# Editing a minibinder against cyanobacterial CopG

The starting design is a 63-residue minibinder that lays one strand and one helix against a mostly loop-built surface of the CopG protein from Cyanophyceae. All structures and outcomes here come from comparing computed models, and none is measured.

Target: MPPVAAIPVPAVVSAYRSPSCGCCKGWLDHLRQAGFTVKDYVTSNLASIKQRYGVPPQLQSCHTARIGGYTVEGHIPVSAIQRLLKERPQVAGIAVPGMPLGSPGMESPFKTESYTVFTFTESGRTQAFQTVEGDG

Starting binder: QYYSYYRPIEVYERDGWLYARFRDRNGNIYEGRYREGRFVSESLREDREYIREILRYFYERFR

The binder's strand makes backbone hydrogen bonds from Pro8 to target Met99 and from Glu13 to target Ser20. Its helix covers target Leu101 and the loop from Met106 to Phe110. Below, residues belong to the binder unless marked as the target's.

## Step 1: Y12E, E53H, F62L

Tyr12 rests on target Ser20, Glu53 on target Phe110, and Phe62 on target Gly22 and Cys23. This variant is predicted to bind less strongly than the start. It has no reliable pose, but losing two aromatic rings may cost packing.

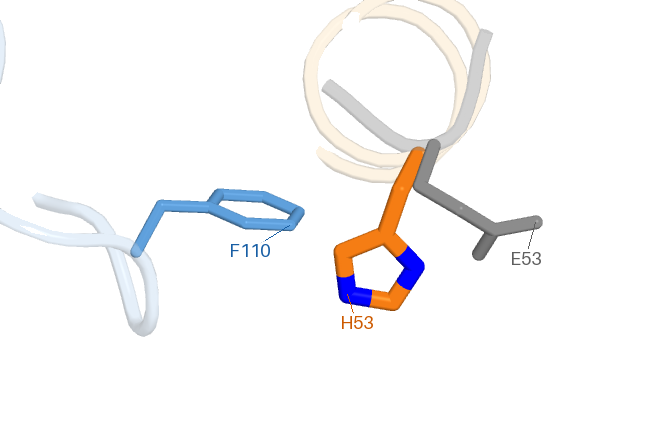
E53H overlaid on the earlier pose near target Phe110, with the old side chain gray, the new one orange and target residues blue. In every panel, a dashed line is a polar contact in that particular model; the text follows the consensus of the predictions, so the two can differ.

## Step 2: R7I, E53D, F58I

Arg7 forms a salt bridge with target Glu113, Glu53 touches target Phe110, and Phe58 lies against target Leu101 and Met106. With these edits, predicted affinity falls sharply. The placement is uncertain, though isoleucine can supply neither arginine's charge nor phenylalanine's broad face.

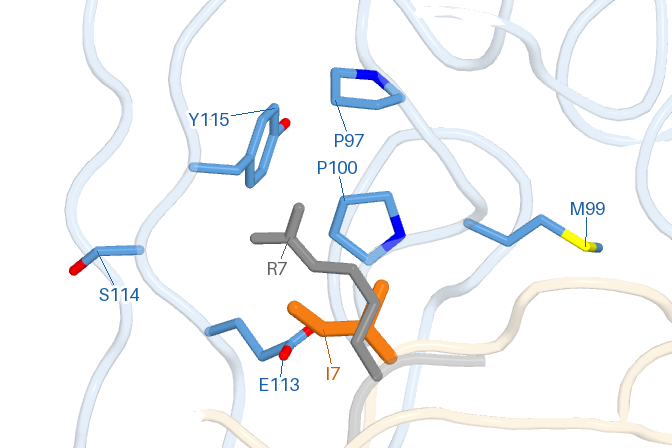
R7I overlaid on the earlier pose, near target Pro100, Glu113 and Ser114.

## Step 3: F58M, F62Y

Phe58 covers target Leu101 and Met106, while Phe62 meets target Gly22 and Cys23. The variant shows reduced binding in the model. No dependable pose emerges; flexible methionine may fill the hydrophobic patch less well than a ring.

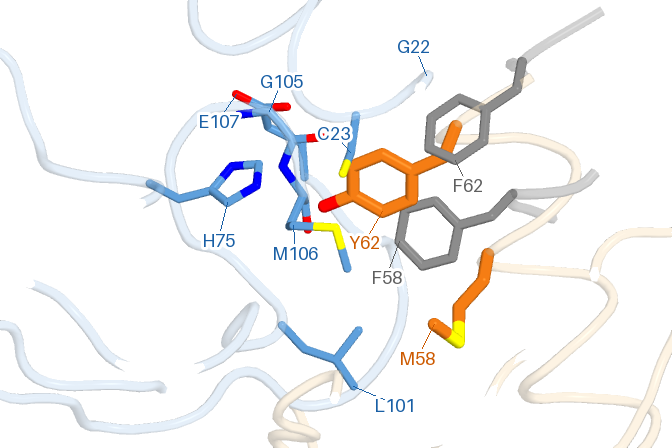
F62Y and F58M overlaid on the earlier pose, near target Cys23, Leu101 and Met106.

## Step 4: Y12R, I54V

Tyr12 contacts target Ser20, and Ile54 contacts target Phe110. This pair is expected to bind less strongly. Its contacts are unresolved, but valine is one carbon smaller and might leave a gap.

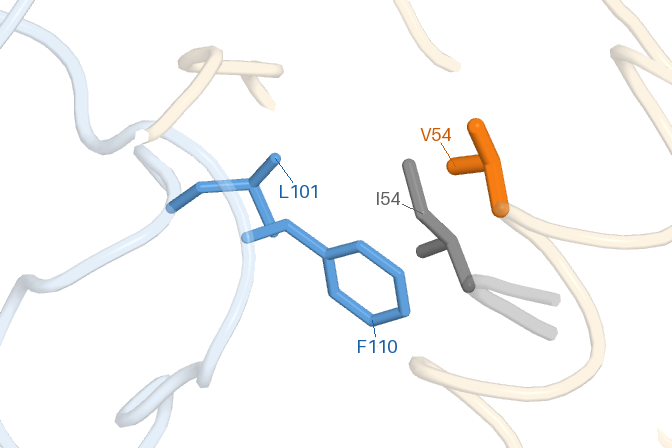
I54V overlaid on the earlier pose, near target Leu101 and Phe110.

## Step 5: E10D, F58I, R61V

Glu10 grazes target Met99, Phe58 sits on target Leu101 and Met106, and Arg61 holds target Glu107 by both charge and backbone. Here computed affinity slips. The model cannot place the variant firmly. Valine cannot form that salt bridge, which may add to the loss of the ring.

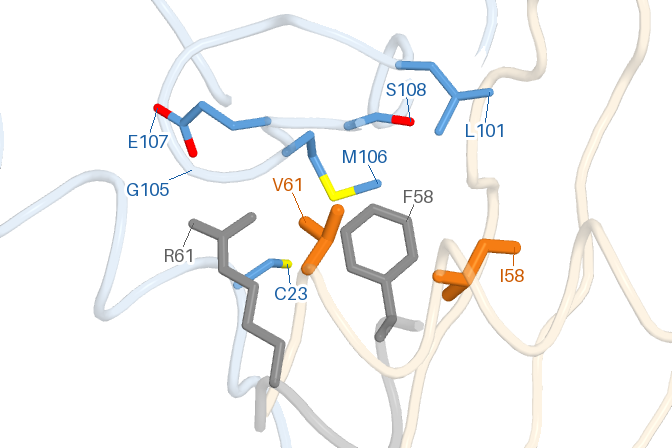
F58I and R61V overlaid on the earlier pose, near target Leu101, Met106 and Glu107.

## Step 6: Y5S, F58I

Tyr5 brushes target Glu113, and Phe58 presses on target Leu101 and Met106. The variant shows greatly reduced predicted binding, so the start remains the working design. With no trustworthy pose, I suspect lost packing at 58, though Y5S may contribute.

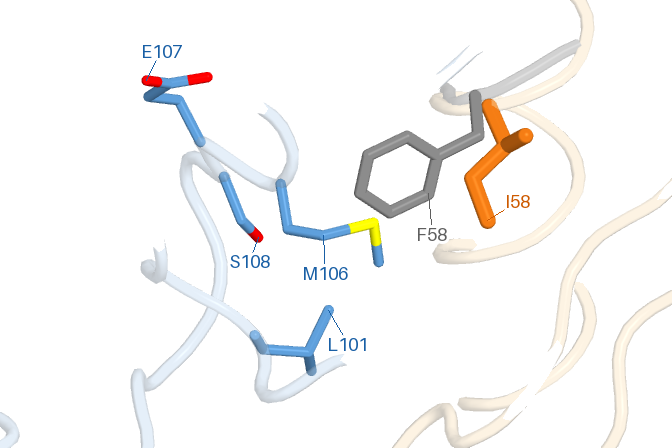
F58I overlaid on the earlier pose, near target Leu101 and Met106.

## Step 7: V11M, R61K

Val11 touches target Met99, and Arg61 pairs with target Glu107. This variant is predicted to bind more strongly and becomes the working design. Met11 stays on target Met99, Lys61 keeps the salt bridge and backbone hydrogen bond, and Phe58 gains contact with target Ser108. The fit may be snugger, but the contacts don't reveal which edit helps.

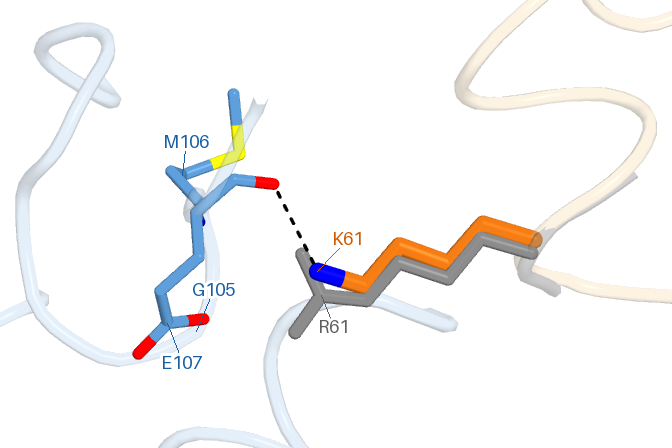
R61K beside target Gly105, Met106 and Glu107.

## Step 8: P8W, I9W, F62Y

Pro8 lies on target Leu101 and Met106, Ile9 on target Gly98, and Phe62 on target Gly22 and Cys23. Where these edits are made, modelled affinity climbs, and all three carry forward.

Trp8 keeps the backbone bond to target Met99 and adds one to target Glu113, while leaving target Met106. Trp9 stays on target Gly98. Tyr62 adds contact with target Gly26 and a hydrogen bond to the backbone of target Gly105. The new bonds plausibly outweigh two further losses: Arg7's packing on target Pro100 and Tyr57's hydrogen bond to target Glu107.

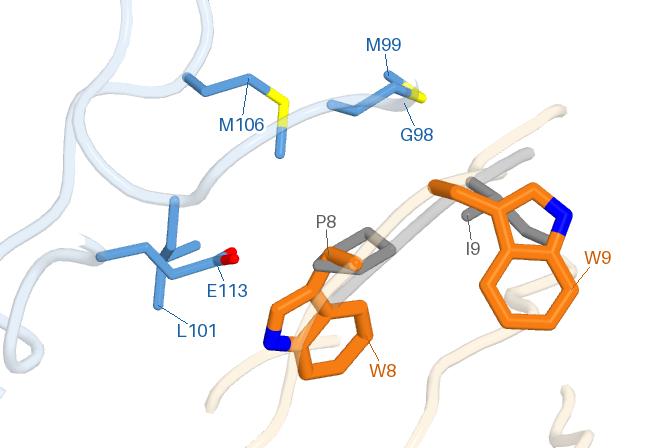
P8W and I9W beside target Gly98, Met99, Leu101 and Glu113.

## Step 9: I54M, F58H, K61R

Ile54 now spans target Leu101 and Phe110, Phe58 covers target Leu101, Met106 and Ser108, and Lys61 pairs with target Glu107. The variant shows much weaker computed binding. It finds no convincing pose. Since arginine made the same bonds earlier, disturbed packing at 54 or 58 seems the likelier cause.

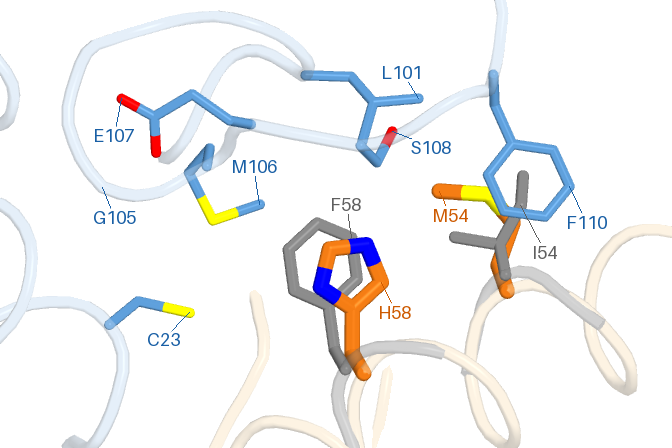
F58H and I54M overlaid on the earlier pose, near target Leu101, Met106 and Phe110.

## Step 10: E13M, I54L, Y57Q

Glu13 bonds through its backbone to target Ser20, Ile54 meets target Leu101 and Phe110, and Tyr57 lies along target Ser108 to Phe110. This variant is expected to bind far less strongly. The geometry is uncertain, but glutamine probably cannot cover the loop as a flat ring does.

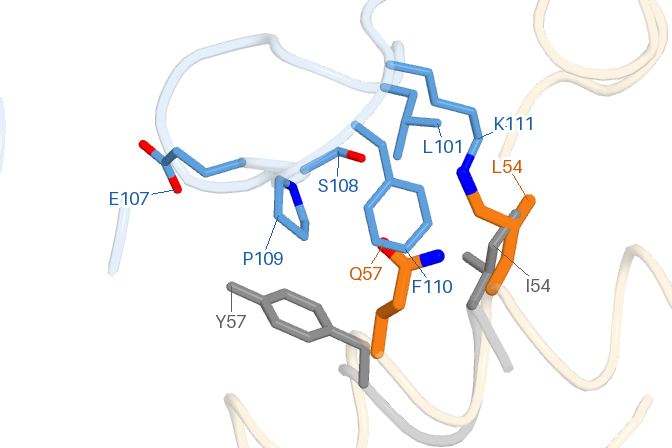
Y57Q and I54L near target Leu101, Pro109 and Phe110.

## Step 11: E10L, F58T

Glu10 skims target Met99, whereas Phe58 sits against target Leu101, Met106 and Ser108. With this pair, predicted affinity drops steeply. No firm pose results; small, polar threonine likely leaves the patch underfilled.

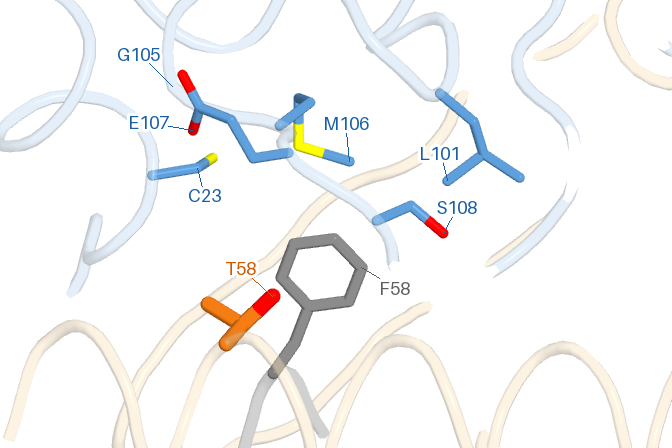
F58T near target Leu101, Met106 and Ser108.

## Step 12: M11V, Y57E, F58Y

Met11 touches target Met99, while Tyr57 and Phe58 share the target loop around Ser108. The variant shows sharply reduced binding in the model. Its contacts cannot be read reliably. Glu57 may be repelled by target Glu107, and Tyr58 may bury an unpaired hydroxyl.

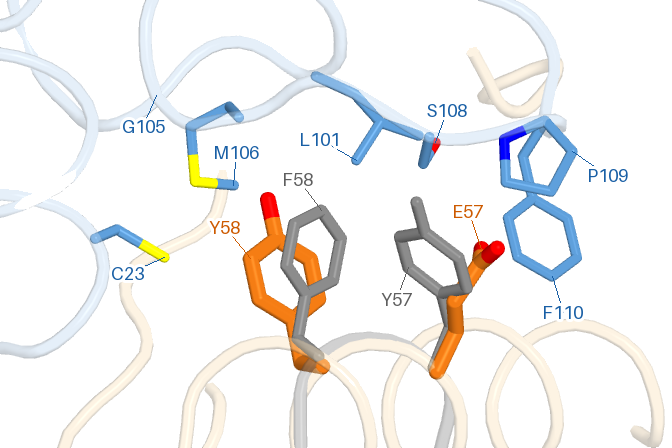
F58Y and Y57E overlaid on the earlier pose, near target Met106, Pro109 and Phe110.

## Step 13: W8K, Y57I

Trp8 leans on target Leu101, and Tyr57 on target Ser108, Pro109 and Phe110. This variant is predicted to bind much less strongly. It lacks a settled pose, but a charge beside leucine and a missing ring at 57 could both hurt.

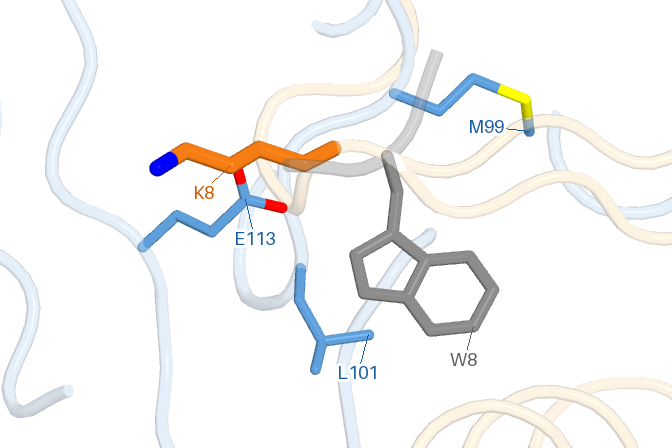
W8K overlaid on the earlier pose, near target Met99, Leu101 and Glu113.

## Step 14: W9I, F58H

Trp9 covers target Gly98, and Phe58 contacts target Leu101, Met106 and Ser108. Where both are replaced, computed affinity plunges. Ile9 only grazes target Gly98 and Met99, and neither His58 nor Tyr57 holds target Ser108. The smaller, more polar ring may loosen the helix's grip.

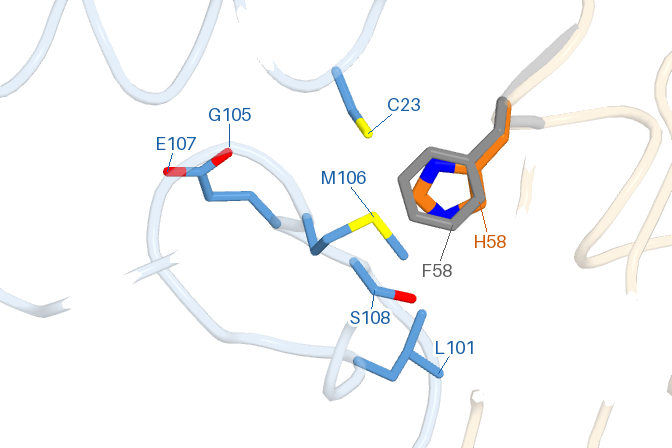
F58H beside target Leu101, Met106 and Ser108.

## Step 15: Y5Q, E13N, F58T

Tyr5 lightly touches target Glu113, Ser114 and Gly136, Glu13 bonds to target Ser20, and Phe58 fills its hydrophobic patch. The variant shows far weaker predicted binding, leaving step 8's working design in place. No pose is dependable, but asparagine could keep a backbone bond, so F58T is my main suspect.

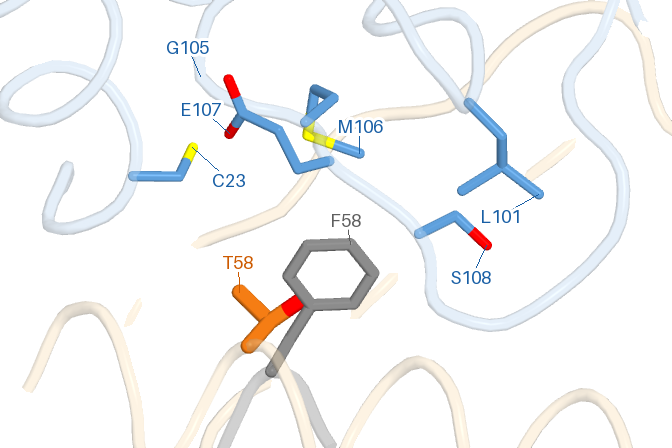
F58T near target Cys23, Leu101 and Met106.

## Step 16: Y2Q, W8I, I54L

Tyr2 has no lasting target contact, Trp8 engages target Met99, Leu101 and Glu113, and Ile54 spans target Leu101 and Phe110. This variant is predicted to bind more strongly and becomes the working design.

Gln2 stays free, and Leu54 keeps both contacts. Ile8 gives up target Leu101 and Glu113 but packs against target Met99, retaining that backbone bond. Tyr5 gains a hydrogen bond to target Glu113, while Arg7 bonds to the backbone of target Pro97 and regains target Pro100. A smaller residue at 8 may let the strand settle closer, though no edit is tested alone.

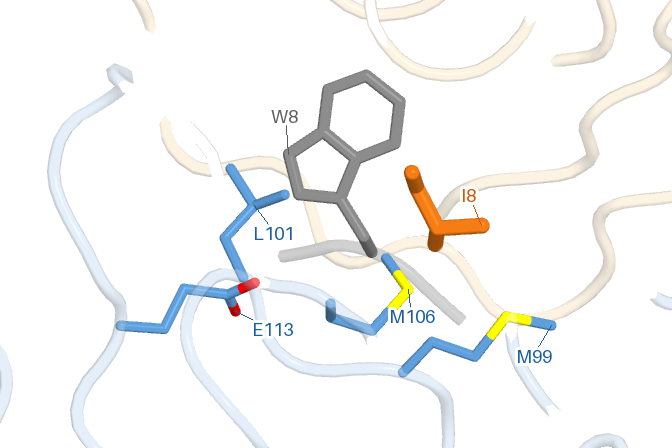
W8I beside target Met99, Leu101, Met106 and Glu113.

## Step 17: F58H, Y62F

Phe58 rests on target Leu101, Met106 and Ser108, and Tyr62 bonds to target Gly105. With these edits, modelled affinity falls a long way. His58 retains only target Met106, and Phe62 keeps its packing but loses the bond. Tyr57 leaves target Ser108 and Phe110, and Lys61 loses its bond to the backbone of target Glu107, suggesting that the helix loosens along the loop.

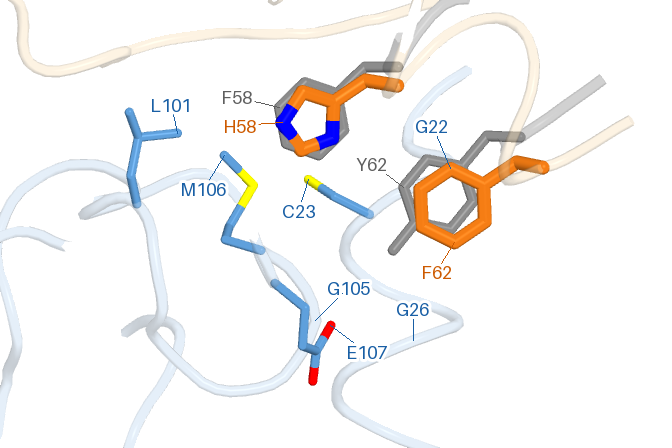
Y62F and F58H beside target Cys23, Leu101, Gly105 and Met106.

## What this target wants from a binder

The best design is the one from step 16, which has a confident predicted interface and ranks far above the start. It carries Y2Q, P8I, I9W, V11M, I54L, R61K and F62Y.

Final binder: QQYSYYRIWEMYERDGWLYARFRDRNGNIYEGRYREGRFVSESLREDREYIRELLRYFYEKYR

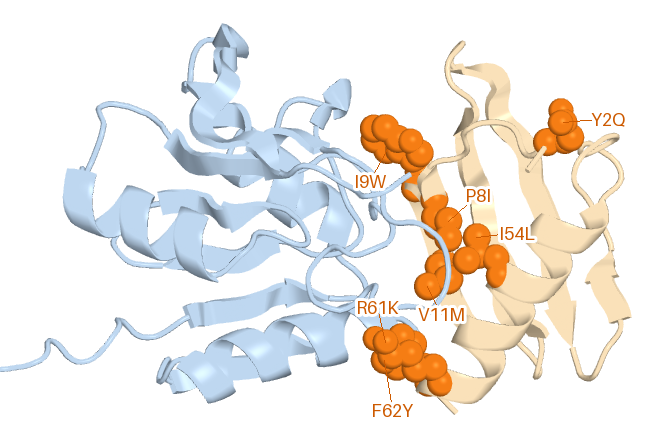
The final complex, with the target pale blue, the binder pale orange and side chains that differ from the start as orange spheres.

On the strand, the predictions favor backbone pairing from positions 8 and 13 to target Met99 and Ser20, hydrophobic side chains at 8, 9 and 11, and Arg7 opposite target Glu113.

On the helix, they favor leucine or isoleucine at 54, Tyr57 along target Ser108 to Phe110, and Phe58 on target Leu101 and Met106. A positive charge at 61 suits target Glu107, and Tyr62 offers a hydroxyl to target Gly105.

Above all, the predictions argue against replacing Phe58 or Tyr57, whether with polar or aliphatic side chains. Every variant that does so ranks lower, even one with tyrosine at 58, although each also carries other edits.